# Substitutions in a nanobody against a DUF721 domain-containing protein

The target is a DUF721 domain-containing protein from Gammaproteobacteria.

Target sequence: MASDRRREGRRAARVVKDLLEERHRPRNALERLVKHAALRESWTEQLRAVLPPAIAPHCSVGDMDGARLTIHVVDSSWATRLRFELPKVEPALRALGDFAAVEEIRIRTAP

Starting nanobody, numbered sequentially along the chain: QVQLVESGGGSVQAGGSLRLSCAASGVTSSILTMGWFRQAPGKQREFVAAIDLKDGKTYYADSVKGRFTITRDNAKNTMYLQMDSLKPEDTAVYYCNAGVRVGPGRSESYWGQGTQVTVSS

Computed backbone of the complex, before any changes:
């Protein structure tokens, strides 16, 4: 789909107008980007609220896709500590609205 | 269109008590969780208390354990937060939250508009 927007530009001015109108909805595209970033920030705040204080600053929510939560951790040392604590934390996390349906937690370290 | 209606906020002296209520309406499927968050001016929103409605287990932030109690009236989809031994640092806007099932492995979170709690020394 990413390729179709340039290939269709060979048509008459009407086709160009349609592309420009879609491209010139930057408020909508920018608004969607800002909303997604705000969601990750909110999820991260909630995650950190139930984590031990020593671990919390090193963890963030990477993504929430259906029942799968992905937690990003700054390095493998902190990831190991999180894995140790997770069974204790997981029930408290699932008691929060945004995480109520989570069934799988994946831990990923920074690249 | 789930709606959460909060009540019970107000002003109280340190050492006093308040009881917050959160009533959920417009729910067409299961409510999975209910809880409270709070936000003081210039601070990030923080977790206060939650109840998992499937098993009735409750969870509290360390800062409120022993002072706050979350309960639920199953018949009314209403949650309460009893706040005892209030301290000036409990001053914040308190937000009700509910997690509602919207599909297999999926929930949506709904928030109230917030109620002000002010604790003066």

All structures and outcomes here are computed predictions, not measurements.

## Round 1

Binder A50 in CDR2 rests against target A95. In CDR3, N97 hydrogen-bonds to the backbone of target G97, which binder G99 grazes. What does A50->L/N97->D/G99->N do?

Result: The trio is predicted to weaken binding greatly, so the starting design remains the incumbent. No reliable bound arrangement emerges. Added bulk or charge near the target backbone may be responsible, but the three effects cannot be separated.

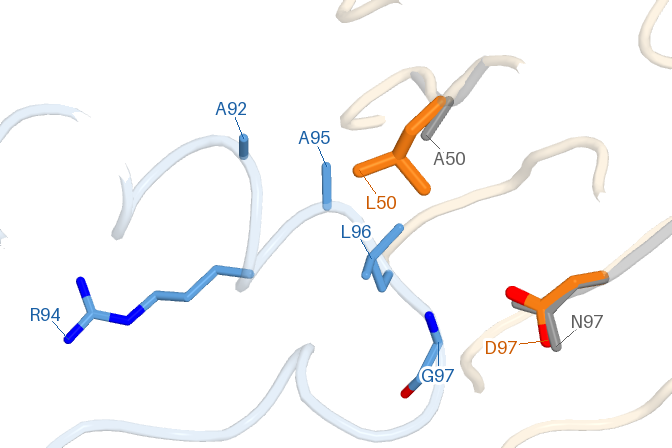
A50->L and N97->D near target A95, L96 and G97, with old side chains gray, new ones orange and target residues blue. These views use one predicted model apiece and draw its polar contacts as dashes; some don't hold up in repeat predictions, and the text doesn't count them.

## Round 2

Binder S107 in CDR3 hydrogen-bonds to the backbone of target G97. How does S107->D fare?

Result: Predicted affinity is far lower, and the binder's placement becomes uncertain. Aspartate cannot donate a hydrogen bond as serine's hydroxyl can, and its charge probably sits poorly beside backbone carbonyls.

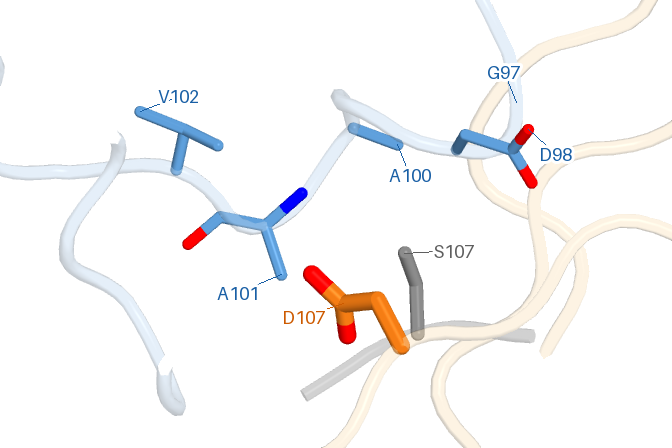
S107->D with target G97, D98 and A100.

## Round 3

Binder L32 in CDR1 lies against target A100. What follows from shortening it with L32->V?

Result: The substitution is predicted to be neutral and is not kept. Valine only brushes target A100, while binder S107 gains a hydrogen bond to the backbone of target D98. The changes may offset each other, or leucine's contact may contribute little.

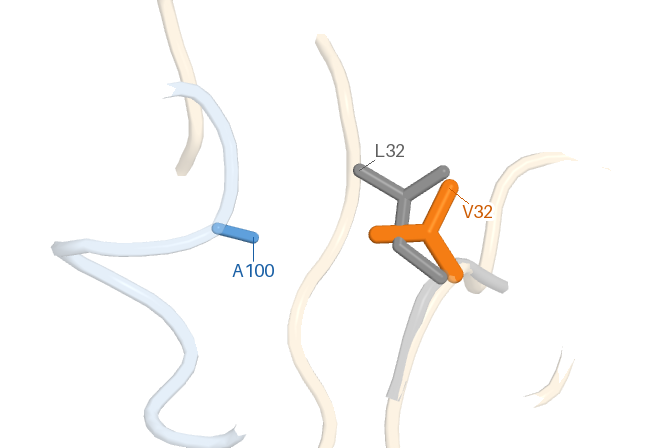
L32->V beside target A100.

## Round 4

Binder E108 in CDR3 has no consistent contact with the target. What happens when E108->R reverses its charge?

Result: This is predicted to strengthen binding, and the variant becomes the incumbent. R108 lies against target E22 and forms a salt bridge with it. The long, positive side chain likely makes a partner of an acid that glutamate would repel.

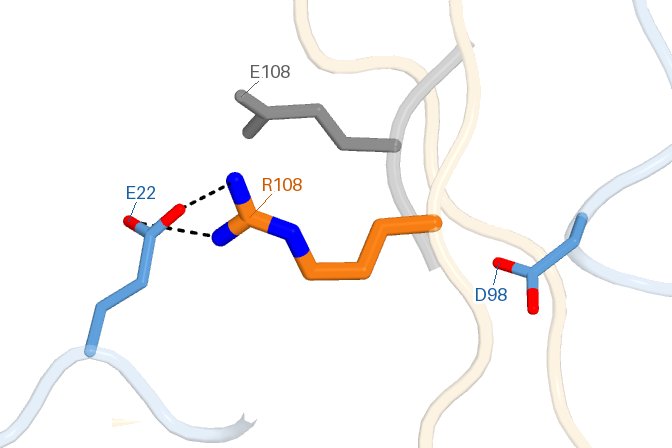
E108->R with target E22 and D98.

## Round 5

With R108 in place, binder L32 still meets target A100. How does the aromatic substitution L32->F compare?

Result: It is predicted to bind much worse than the incumbent, with no dependable picture of its contacts. The rigid ring may be hard to accommodate while the surrounding binder residues stay as they are.

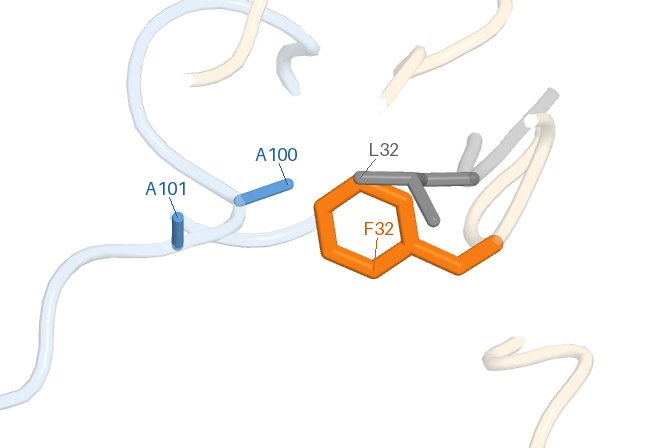
L32->F near target A100 and A101.

## Round 6

Binder Y59 in CDR2 covers target P91, A92 and A95, a helical patch of small nonpolar residues. What is the effect of Y59->L?

Result: The change is predicted to be strongly deleterious, and the complex cannot be modelled with confidence. Leucine is hydrophobic too, but in this setting it may cover too little of the patch.

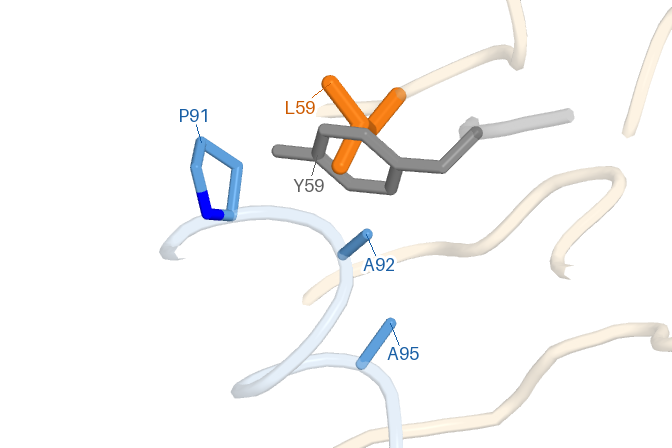
Y59->L with target P91, A92 and A95.

## Round 7

Binder G99 in CDR3 makes only glancing contact with target G97. What does adding a long, charged side chain through G99->R do?

Result: Predicted affinity falls sharply, and no clear binding mode remains. Glycine may be needed because space is tight or because the loop depends on its backbone flexibility.

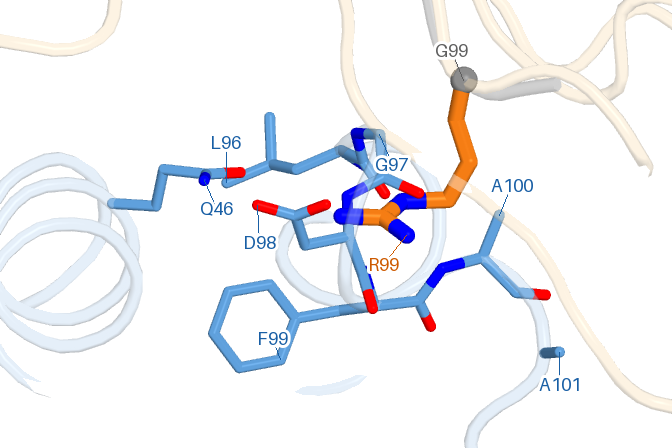
G99->R among target Q46, L96, G97 and D98.

## Round 8

Binder T33 in CDR1 touches target A95 and hydrogen-bonds to its backbone. Binder K54 in CDR2 and N97 in CDR3 bond to the backbones of target A100 and G97, respectively. How does T33->Y/K54->H/N97->D perform?

Result: The set is predicted to bind far worse, leaving no trustworthy contacts to inspect. It alters several partners of the target backbone at once, so the loss cannot be assigned to any one substitution.

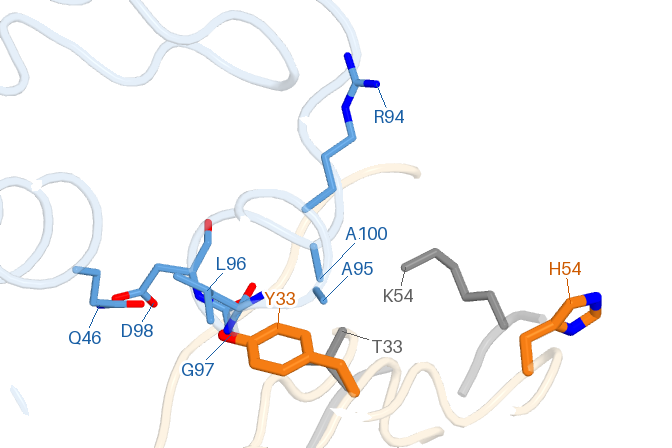
T33->Y and K54->H near target A95, G97 and A100.

## Round 9

In the incumbent, binder S107 hydrogen-bonds to the backbones of target G97 and A100. What comes of S107->P?

Result: Proline is predicted to weaken binding and is not kept. It settles against target A100 and A101, and binder R106 reaches target W43, but binder S109 loses its packing against target G97. The new contacts apparently do not repay the loss of serine's hydrogen bonds.

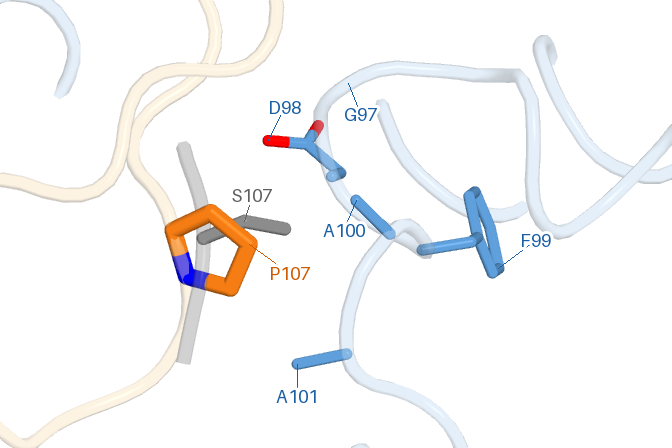
S107->P with target G97, A100 and A101.

## Round 10

The same serine, bonded to the target backbone at G97 and A100, now gives way to a larger nonpolar residue. How does S107->L do?

Result: Predicted affinity is much lower, and the binder finds no convincing position. Leucine lacks the hydroxyl and, unlike compact proline, may also crowd the target backbone.

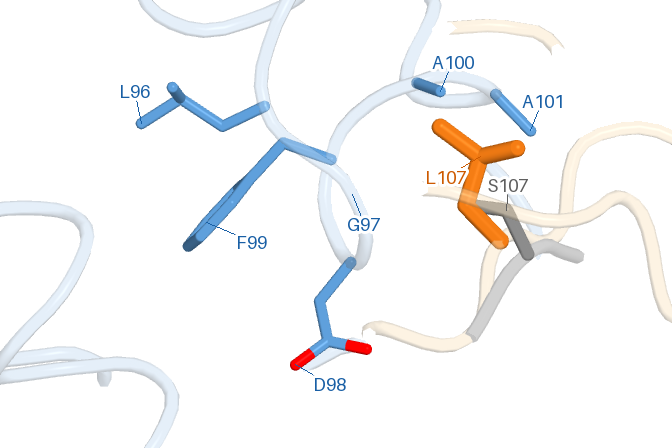
S107->L near target G97, D98 and A100.

## Round 11

Binder G99 lightly brushes target G97. What happens with the modest polar substitution G99->N on its own?

Result: It is predicted to be highly deleterious, with the bound geometry unresolved. Since asparagine and arginine both fare badly, the likely problem is losing glycine's small size or flexibility, whatever the charge.

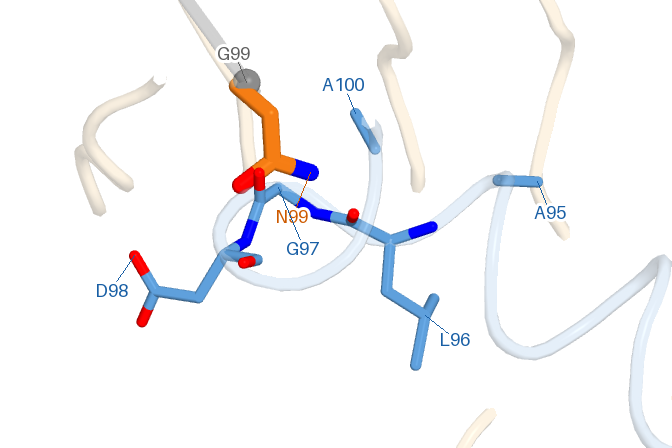
G99->N near target L96, G97 and D98.

## Round 12

Binder G105 in CDR3 skims target G66, A67 and A101. What is the effect of G105->R?

Result: Predicted affinity is higher, and R105 joins R108 in the incumbent. The new arginine forms a salt bridge with target E103, rests against target A67 and shares a backbone-to-backbone hydrogen bond with it. This glycine site seems to have both room for a side chain and an acid within reach.

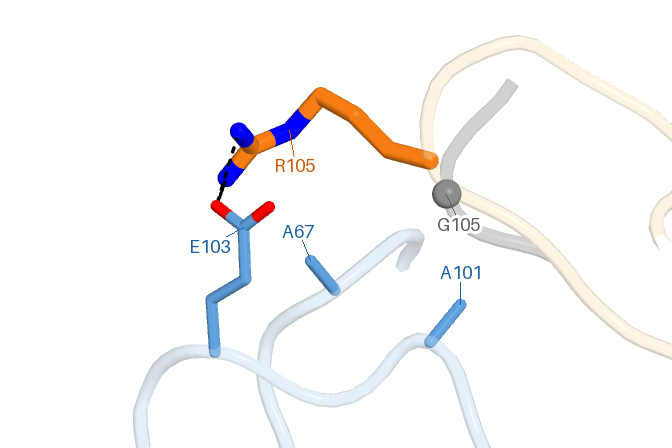
G105->R with target A67, A101 and E103.

## Round 13

Binder L32 continues to contact target A100 in the incumbent carrying R105 and R108. How does L32->F behave here?

Result: It is again predicted to weaken binding severely, and no credible complex forms. The added CDR3 salt bridge apparently does not help CDR1 accommodate the ring.

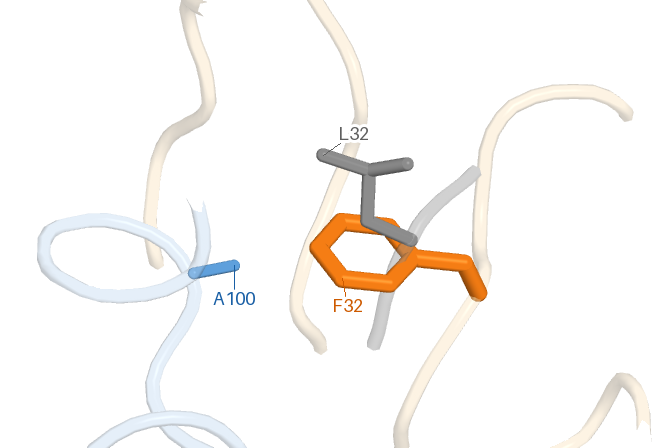
L32->F beside target A100.

## Round 14

Binder Y59 still spans target P91, A92 and A95. What does Y59->L do in this incumbent?

Result: The variant is predicted to bind much worse. Leucine reaches target P91 and A92 but not A95. Binder F47 loses its packing with target A49 and L96, and binder K54 loses its bond to the target A100 backbone. In exchange, binder S109 bonds to the target G97 backbone and binder W111 meets target Q46. These scattered changes suggest that position 59 influences how the whole nanobody sits.

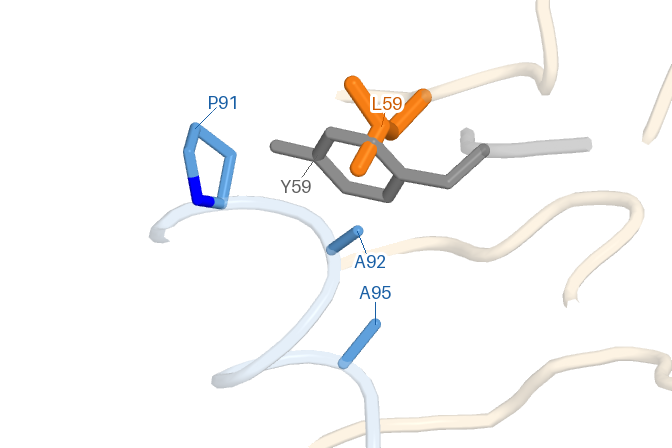
Y59->L against target P91, A92 and A95.

## Round 15

Binder T33 touches target A95, binder R105 engages target A67 and E103, and its CDR3 neighbor R106 grazes target G66 and A101. What follows from T33->Y/R105->M/R106->L?

Result: The combination is predicted to be very deleterious, and its contacts cannot be read reliably. Methionine cannot keep the salt bridge, and tyrosine may crowd the target helix, but neither explanation is tested alone.

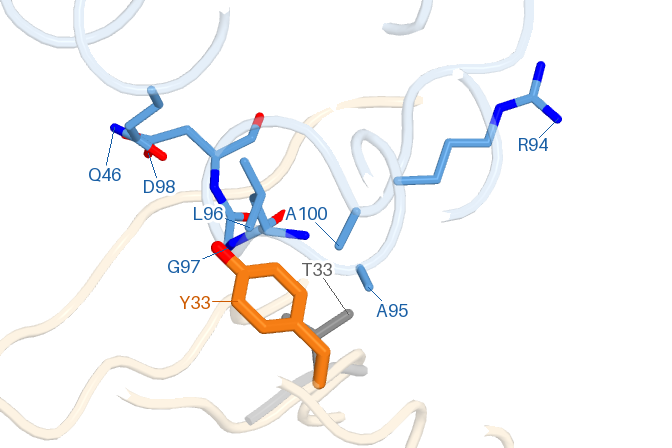
T33->Y near target R94, A95 and L96.

## Round 16

Binder G99 remains in faint contact with target G97. How does restricting the backbone with G99->P turn out?

Result: Predicted affinity drops steeply, without a well-defined complex. Proline adds bulk and removes flexibility, so either proposed role for glycine could explain the loss.

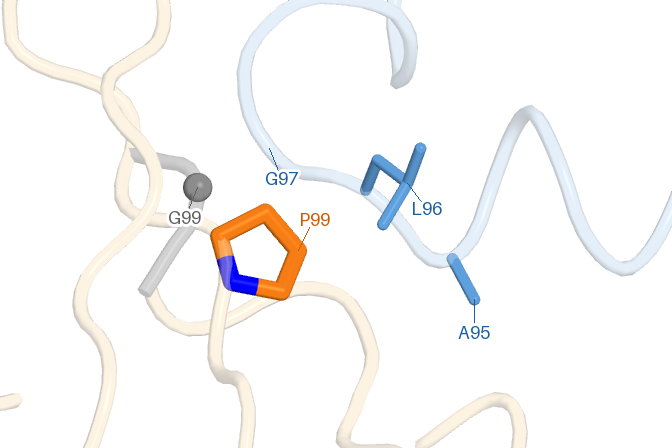
G99->P with target A95, L96 and G97.

## Round 17

Binder L32 contacts target A100, binder Y59 covers target P91, A92 and A95, and binder N97 bonds to the target G97 backbone. What does L32->F/Y59->L/N97->S do?

Result: Together they are predicted to be beneficial, and all three enter the incumbent. F32 meets target A100, L59 meets target P91 and A92, and S97 has no lasting target contact.

The binder's framework contacts also shift. F37 gains target A49, Q44 gains target R48, and F47 trades its packing with target A49 and L96 for a backbone-to-backbone hydrogen bond with A49. Binder A50 loses its packing with target A95.

L32->F and Y59->L are each predicted to be strongly deleterious alone, so the effects appear to depend on one another. The smaller serine may let the binder settle differently, but N97->S is never tried alone and cannot take the credit.

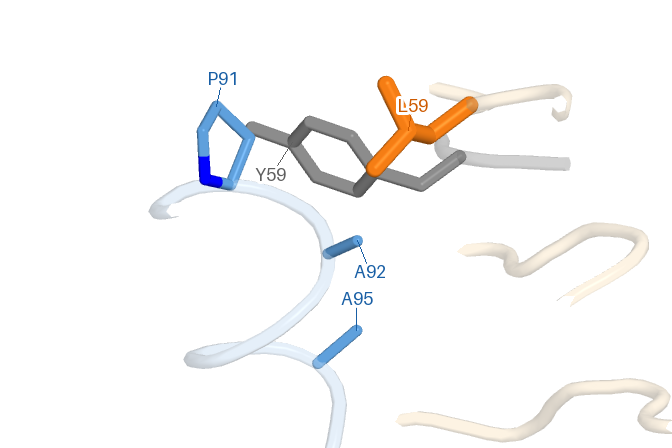
Y59->L beside target P91, A92 and A95.

## Round 18

Binder L59 lies against target P91 and A92. Binder G99 skims target G97, whose backbone bonds to binder S107. How does L59->R/G99->R/S107->I fare?

Result: It is predicted to bind far worse, with no reliable placement, and the incumbent stands. The loss fits the earlier sensitivity of binder positions 99 and 107, and a charge on the nonpolar patch may add to it, though the individual contributions are unknown.

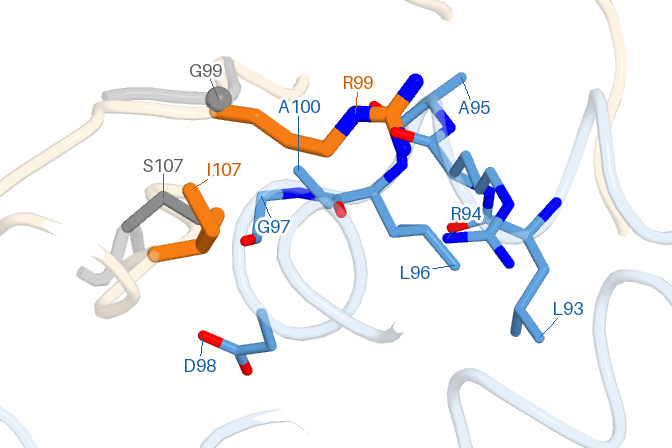
S107->I and G99->R near target L96, G97, D98 and A100.

## The best design

The round 17 design, carrying L32->F/Y59->L/N97->S/G105->R/E108->R, is the best overall. It is predicted to bind far better than the starting nanobody, and its interface is modelled with confidence.

Final sequence: QVQLVESGGGSVQAGGSLRLSCAASGVTSSIFTMGWFRQAPGKQREFVAAIDLKDGKTLYADSVKGRFTITRDNAKNTMYLQMDSLKPEDTAVYYCSAGVRVGPRRSRSYWGQGTQVTVSS

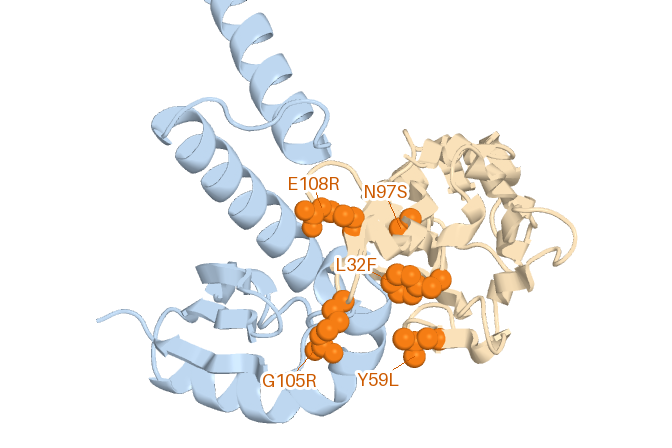
The whole final complex, with the target pale blue, the binder pale orange and side chains that differ from the start as orange spheres.

## What this target wants from a binder

The predictions favor long, positive CDR3 side chains within reach of the target's acidic loop residues. In the final model, binder R105 pairs with target E103, and binder R106 and R108 pair with target E22. Framework R45 adds a salt bridge to target E45.

Along the target backbone at G97 and D98, they favor small hydrogen-bonding residues, as binder S107 and S109 provide, with glycine kept at binder position 99.

The target's helical surfaces are met mostly by nonpolar groups: binder F32 on A100, T33 on A95, L59 on P91 and A92, and framework F37, F47 and W111 around target A49, V50 and L96. F32 and L59 are favored only as a set with S97. Otherwise, the predictions prefer leucine or valine at 32 and tyrosine at 59.

They argue against replacing binder G99, putting an acidic, bulky or proline residue at 107, or introducing F32 or L59 alone. T33->Y and N97->D also merit caution, although both appear only in combinations.